The starting design is a helical minibinder of 83 residues, set against an mRNA interferase from Paenibacillus. Every structure and binding effect described here is computed, and nothing has been measured.

Target sequence: MISKENEIRRYDLYLADLGEPDKDSSVQGGTRPVVVVSNDMGNKYSPLVFVVPVTSSATKKRLPTHVEIKAEKTGIAKDSTILFEQIITIPKKQLKYKLLSLPGELKQDMDKAYLVSTGLNEYIKF

Starting design: EEEEEEEEVSDETLEALADELYAAISDDDDKFWQLIAALPKLSARKIAKVKRYFERRVLSKNDENAVRFMERIVEQRKEEEEQ

Computed backbone of the complex, before any changes:
Amino acid sequence: MISKENEIRRYDLYLADLGEPDKDSSVQGGTRPVVVVSNDMGNKYSPLVFVVPVTSSATKKRLPTHVEIKAEKTGIAKDSTILFEQIITIPKKQLKYKLLSLPGELKQDMDKAYLVSTGLNEYIKF
Amino acid sequence: EEEEEEEEVSDETLEALADELYAAISDDDDKFWQLIAALPKLSARKIAKVKRYFERRVLSKNDENAVRFMERIVEQRKEEEEQ
Repeated sequence: MISKENEIRRYDLYLADLGEPDKDSSVQGGTRPVVVVSNDMGNKYSPLVFVVPVTSSATKKRLPTHVEIKAEKTGIAKDSTILFEQIITIPKKQLKYKLLSLPGELKQDMDKAYLVSTGLNEYIKF
Repeated sequence: EEEEEEEEVSDETLEALADELYAAISDDDDKFWQLIAALPKLSARKIAKVKRYFERRVLSKNDENAVRFMERIVEQRKEEEEQ
């Protein structure tokens, strides 16, 4: 039986090292919270994961690729937004510390945001 | 068990970290999470001190969420220290 500690699961929230931010873009960088969005088979066997960053900075316009997380309901330090338009691939080793698992009631919102960010909402009704 | 968090980290440094967290929580999201990322490198006792220093400044329910969040990090770190 593989140990359950350190198992990376889809929709877990981690502190991750994203490296230096690109000065010319809004791409998130540095060490910050991210949500794992890769499937669990890949999370178990691949050296890579797909993640999306989390921010608590105000956004000017809400996008269909944004998912709000409430601190009081989830345990994150402050109300935050998951930015599904900023999907990136990182090595698993850049996941530094598991913060929490996001509650199941957010799963549908996250699934929808992912489909929108990849254009697959054109084929899948929700 | 000798770990990096046993390097000299004075109470003065822990209080400064709490002050920076408090200053950043509303105004500088990037800085806030950078400071939070330093917490898991500390022992549970030192994280608890940072939490208590931060707690002394709490003026709102949003700041109380950050206190509870830091308590969860303390508990998780304690479990790691116990194995």

The binder sits on the target mainly through helices 2 and 4. On helix 2, Asp29 forms salt bridges with the target's Arg32 and Lys78 and hydrogen bonds with its Thr55 and Ser56, while Asp30 also pairs with Arg32. Further along, Phe32 lies against the target's Ala77 and Lys78, Trp33 against Leu15, Pro33 and Ile76, Ala37 against Thr31, and Pro40 against Tyr97.

On helix 4, Asn65 meets the target's Ala71, and Ala66 makes a backbone-to-backbone hydrogen bond with Ala77. The binder's Phe69 rests on Ile76, Ala77 and Leu99, its Arg72 on Leu100, and its Ile73 and Gln76 on Tyr97. Each round alters the best design so far, called the parent, and is compared with it.

## Round 1: Phe32Arg

With Phe32Arg in helix 2, the binder is much less likely to bind, by the model. The phenylalanine lay against the target's Ala77 and Lys78, whereas the variant has no reliable pose. Arginine probably suits this spot poorly because it replaces a nonpolar ring with a positive charge beside a lysine. The starting design remains the parent.

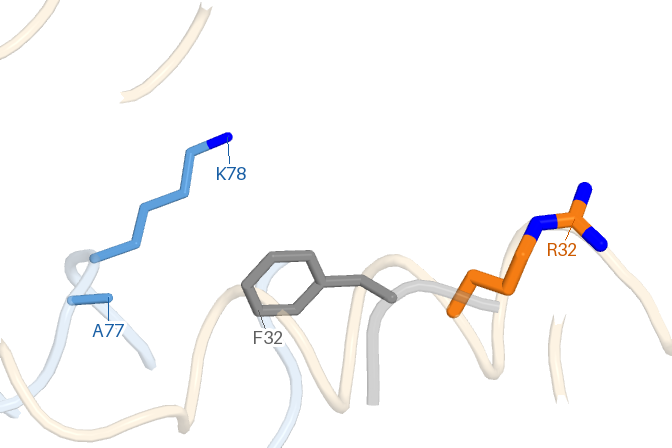
Phe32Arg beside the target's Ala77 and Lys78, with the old side chain in gray, the new one in orange and target residues in blue. These views use one predicted model apiece and draw its polar contacts as dashes; some don't hold up in repeat predictions, and the text doesn't count them.

## Round 2: Ile25Phe

Ile25Phe, in helix 1, makes binding more likely in the model. Isoleucine offered only a backbone hydrogen bond to the target's Lys78. Phenylalanine keeps that bond and also leans on the lysine, plausibly covering the nonpolar stem of its side chain. This variant becomes the parent.

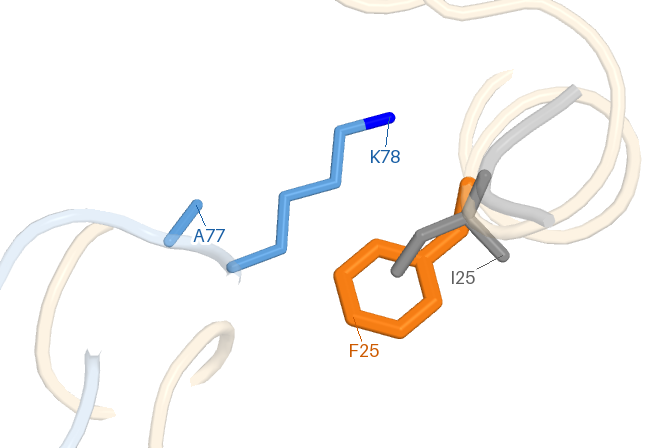
Ile25Phe with the target's Ala77 and Lys78.

## Round 3: Asp30Trp and Phe69Ile

The model rates Asp30Trp with Phe69Ile much less likely to bind, and cannot place the variant with confidence. Tryptophan cannot make Asp30's salt bridge to the target's Arg32, and isoleucine has less reach than the ring that spanned Ile76, Ala77 and Leu99. Either could be responsible, and both are dropped.

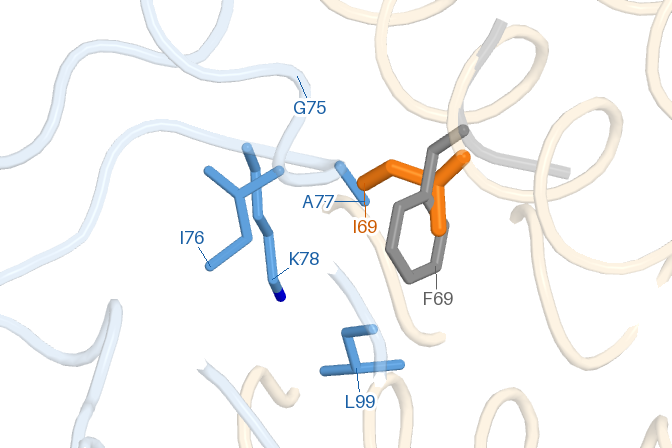
Phe69Ile, laid onto the parent's pose, near the target's Ile76, Ala77 and Leu99.

## Round 4: Leu39Phe

Leu39Phe, in helix 2, lowers the predicted chance of binding. Neither side chain holds a steady contact with the target, and the binder's Phe25 even gains one with the target's Ala77, so the contacts do not explain the result. Leu39 stays.

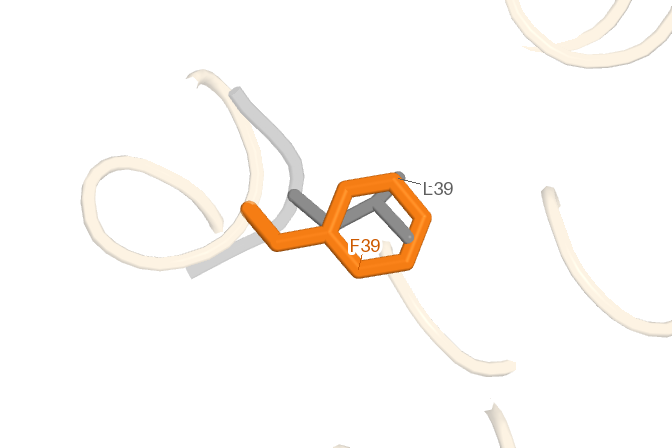
Leu39Phe, with no target residue near enough to draw.

## Round 5: Gln76Ile

A binder carrying Gln76Ile is less likely to bind, according to the model. On helix 4, glutamine lay against the target's Tyr97 and hydrogen bonded to the backbone of Lys98, but isoleucine only grazes Lys98. This strand appears to favor a polar tip that can pair with its backbone, and Gln76 is retained.

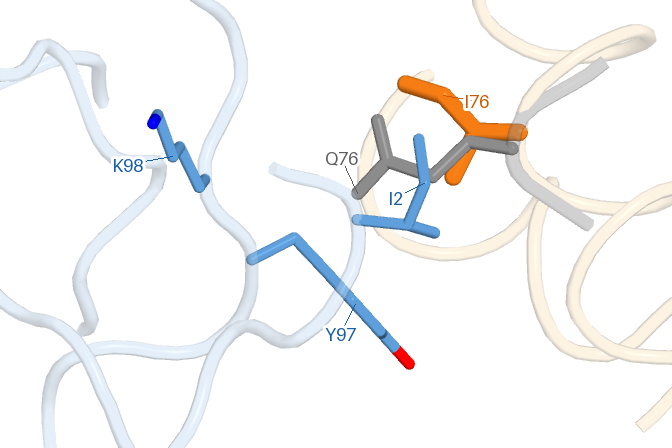
The binder's Gln76Ile beside the target's Tyr97 and Lys98.

## Round 6: Phe69Tyr and Glu80Asp

Phe69Tyr and Glu80Asp, both in helix 4, leave the design far less likely to bind by the model, with no dependable pose. Glu80 only brushed the target's Tyr97, while Phe69 sat on a nonpolar patch where an added hydroxyl might lack room or a partner. That casts suspicion on the tyrosine without proving it. The parent is unchanged.

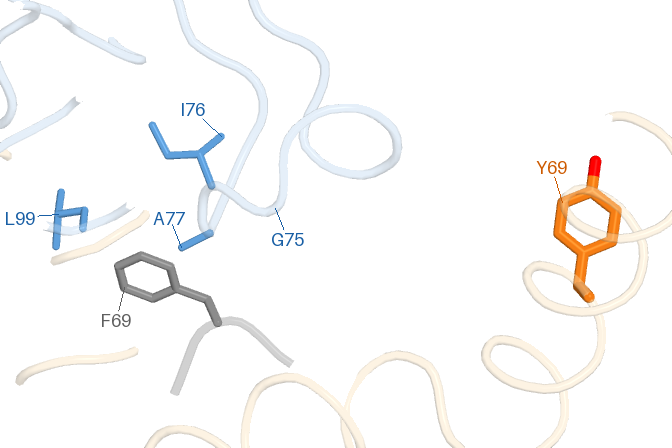
Phe69Tyr, overlaid on the parent's pose, with the target's Ile76, Ala77 and Leu99.

## Round 7: Asn65Gln and Phe69Met

Predicted binding becomes much less likely with Asn65Gln and Phe69Met, and the pose is uncertain. Glutamine lengthens the side chain that met the target's Ala71. Methionine is still nonpolar, but may be too slender and flexible to stand in for a flat ring on Ile76, Ala77 and Leu99. Their effects cannot be separated, and neither is kept.

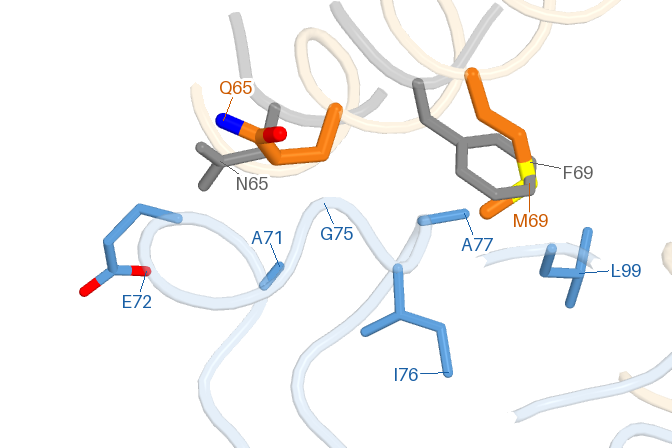
Asn65Gln and Phe69Met near the target's Ala71, Ile76, Ala77 and Leu99.

## Round 8: Phe25Val and Phe69Tyr

Combining Phe25Val with Phe69Tyr gives a design the model finds far less likely to bind. No trustworthy pose emerges. Valine removes the ring that covered the target's Lys78, and tyrosine again brings a hydroxyl to the nonpolar patch, so both may contribute. The parent keeps both phenylalanines.

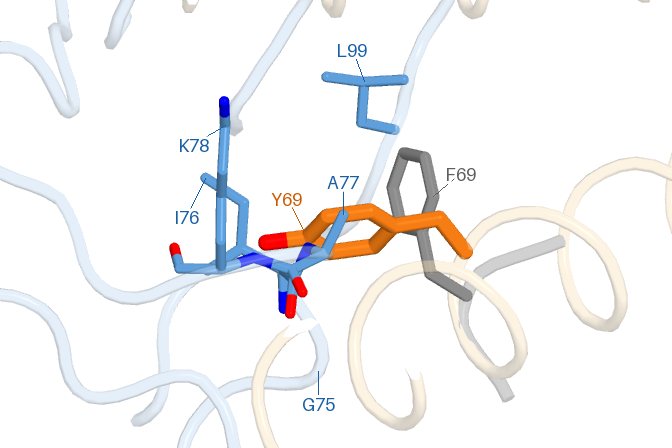
Phe69Tyr, superimposed on the parent's pose, near the target's Ile76, Ala77 and Leu99.

## Round 9: Pro40Leu and Lys51Ala

With Pro40Leu and Lys51Ala, the design is more likely to bind, by the model. Leucine, in helix 2, rests on the target's Tyr97 as proline did, and position 51, in helix 3, has no lasting target contact before or after. Leucine may fit the ring better or steady its own helix, but the contacts do not show which change helps. Both enter the new parent.

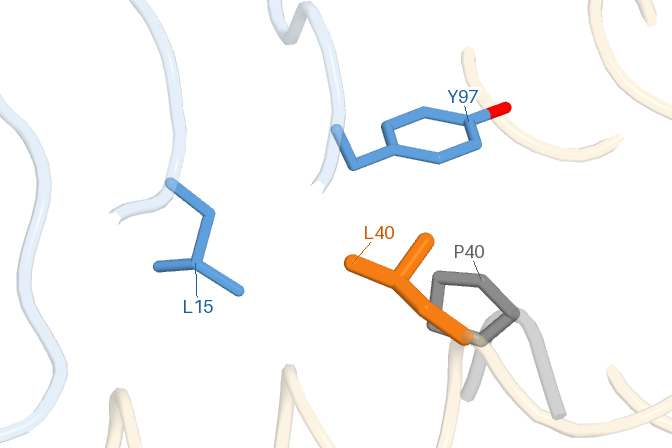
Pro40Leu with the target's Leu15 and Tyr97.

## Round 10: Gln34Arg and Leu39Phe

The modelled chance of binding falls with Gln34Arg and Leu39Phe, both in helix 2. Arginine loses glutamine's faint contact with the target's Thr31, and position 39 still has no steady partner. Leu39Phe was unfavorable alone in round 4, so the arginine need not be the cause. Both are discarded.

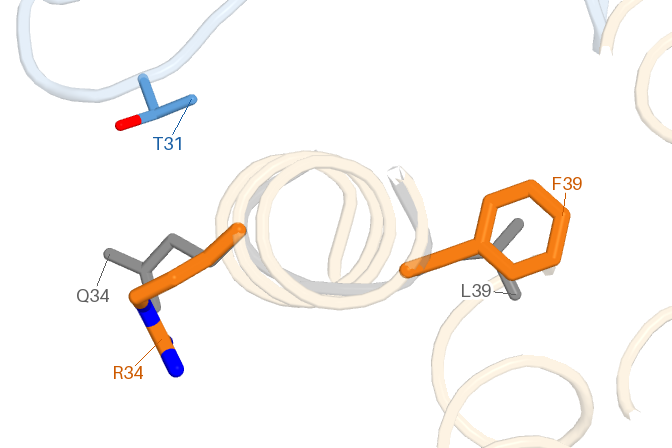
Gln34Arg and Leu39Phe with the target's Thr31.

## Round 11: Asn65Leu and Gln76Leu

Asn65Leu paired with Gln76Leu is much less likely to bind in the model. The binder's Leu65 keeps contact with the target's Ala71 and adds Glu72. Its Leu76, however, only skims Lys98 and Leu99, giving up the parent's packing on Tyr97 and hydrogen bonds to Tyr97 and the Lys98 backbone. This echoes round 5, though Leu65 may share the cost. The parent stands.

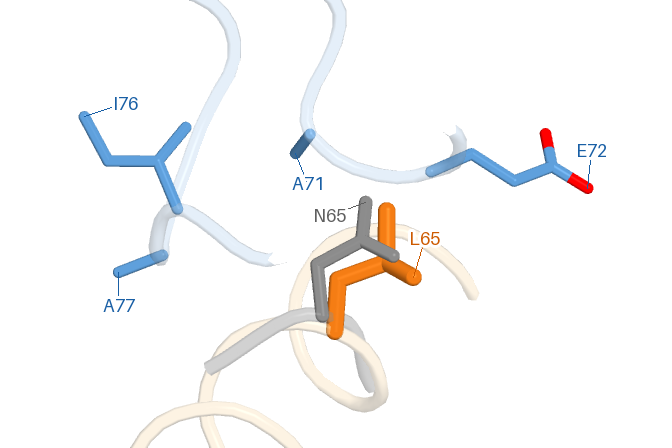
Asn65Leu beside the target's Ala71 and Glu72.

## Round 12: Phe25Glu and Trp33Tyr

By the model, Phe25Glu with Trp33Tyr is far less likely to bind. Glutamate preserves both kinds of contact with the target's Lys78. The parent's Trp33 reaches the target's Leu15, Arg32, Pro33, Ile76, Ala77 and Leu99, but tyrosine holds only Leu15 and Pro33. The binder's Arg77 picks up Tyr97, while its Phe32 loses Lys78 and its Ala66 loses the backbone bond. The smaller ring is a plausible cause, though not isolated, and neither change is adopted.

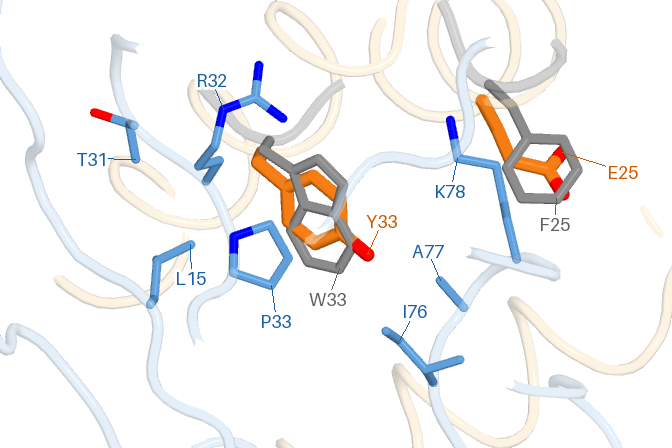
Phe25Glu and Trp33Tyr among the target's Leu15, Pro33, Ile76, Ala77 and Lys78.

## Round 13: Phe32Gln

Phe32Gln makes the design less likely to bind, the model predicts. Glutamine trades packing on the target's Ala77 and Lys78 for a hydrogen bond to Lys78. The binder's Trp33 slips off the target's Ile76 and Ala77, and the Ala66 backbone bond goes, despite new contacts from the binder's Phe25 and Arg77. Together with round 1, this suggests that a nonpolar ring seats the target's loop better than a polar side chain. Phe32 stays.

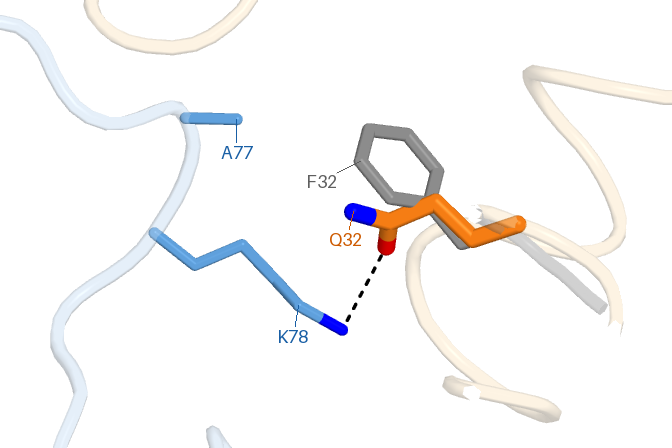
Phe32Gln with the target's Ala77 and Lys78.

## Round 14: Trp33Phe

Trp33Phe yields a design that the model considers less likely to bind. Like tyrosine, phenylalanine holds only the target's Leu15 and Pro33. The binder's Asp29 also loses its bonds to Thr55 and Lys78, and its Phe32 leaves Lys78, although its Phe25 and Arg77 gain contacts. Tryptophan's double ring seems necessary to bridge the target's strands and loop, and it is retained.

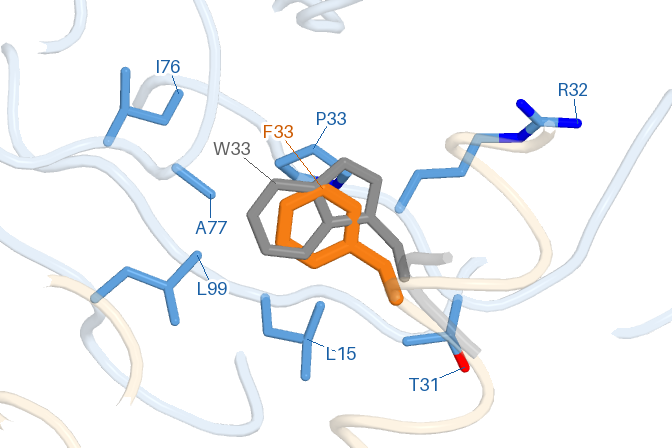
Trp33Phe near the target's Leu15, Pro33, Ile76, Ala77 and Leu99.

## Round 15: Ala37Ile and Phe69Tyr

Binding is much less likely, by the model, with Ala37Ile and Phe69Tyr, and the pose is again unresolved. Ala37, in helix 2, lightly touched the target's Leu15 and Thr31, where isoleucine might crowd. Tyr69 has now fared badly alongside different partners, which implicates it, although it is never tested alone. Both changes are set aside.

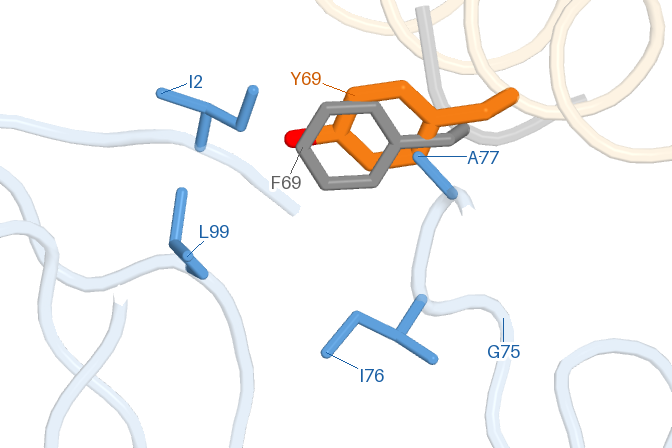
Phe69Tyr with the target's Ile76, Ala77 and Leu99.

## Round 16: Phe25Tyr and Arg77Leu

Phe25Tyr together with Arg77Leu sharply reduces the predicted likelihood of binding. Locally both look useful: tyrosine keeps the target's Lys78 and adds packing and a hydrogen bond at Ala77, while leucine, in helix 4, settles on Tyr97, which arginine only brushed. Yet the binder's Phe32 loses Lys78, its Trp33 loses Ala77, and its Ala66 loses the backbone bond. The new contacts may come at the expense of the loop's overall fit. Neither is kept.

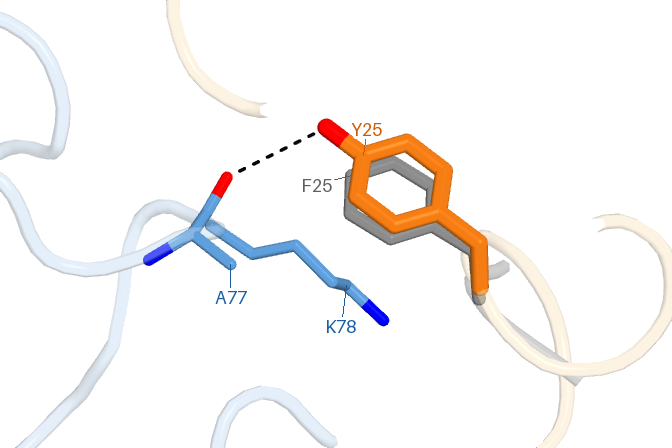
Phe25Tyr with the target's Ala77 and Lys78.

The best design overall is the parent from round 9, carrying Ile25Phe, Pro40Leu and Lys51Ala. By the model, it is far more likely to bind than the starting design, and its interface is confidently predicted.

Final design: EEEEEEEEVSDETLEALADELYAAFSDDDDKFWQLIAALLKLSARKIAKVARYFERRVLSKNDENAVRFMERIVEQRKEEEEQ

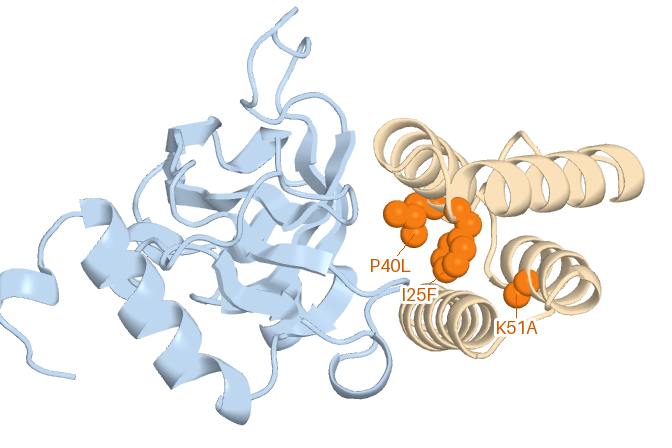
The final complex, with the target in pale blue, the binder in pale orange and the side chains that differ from the start as orange spheres.

The predictions favor a binder that surrounds the target's loop from Ile76 to Lys78 with aromatic rings: phenylalanine at binder positions 25 and 32, tryptophan at 33 and, on the evidence of paired changes, phenylalanine at 69. Polar contacts border this core. The binder's Asp29 and Asp30 face the target's positive charges, Ala66 bonds to the loop's backbone, and Gln76 bonds to Tyr97 and the Lys98 backbone. Leucine at 40 fits against Tyr97, though its benefit cannot be separated from that of alanine at 51.

The predictions argue against polar or positive side chains at binder position 32, smaller rings at 33, phenylalanine at 39 and purely nonpolar replacements at 76. They also discourage altering Phe69, or adding contacts at the rim if the hold on the target's loop loosens as a result.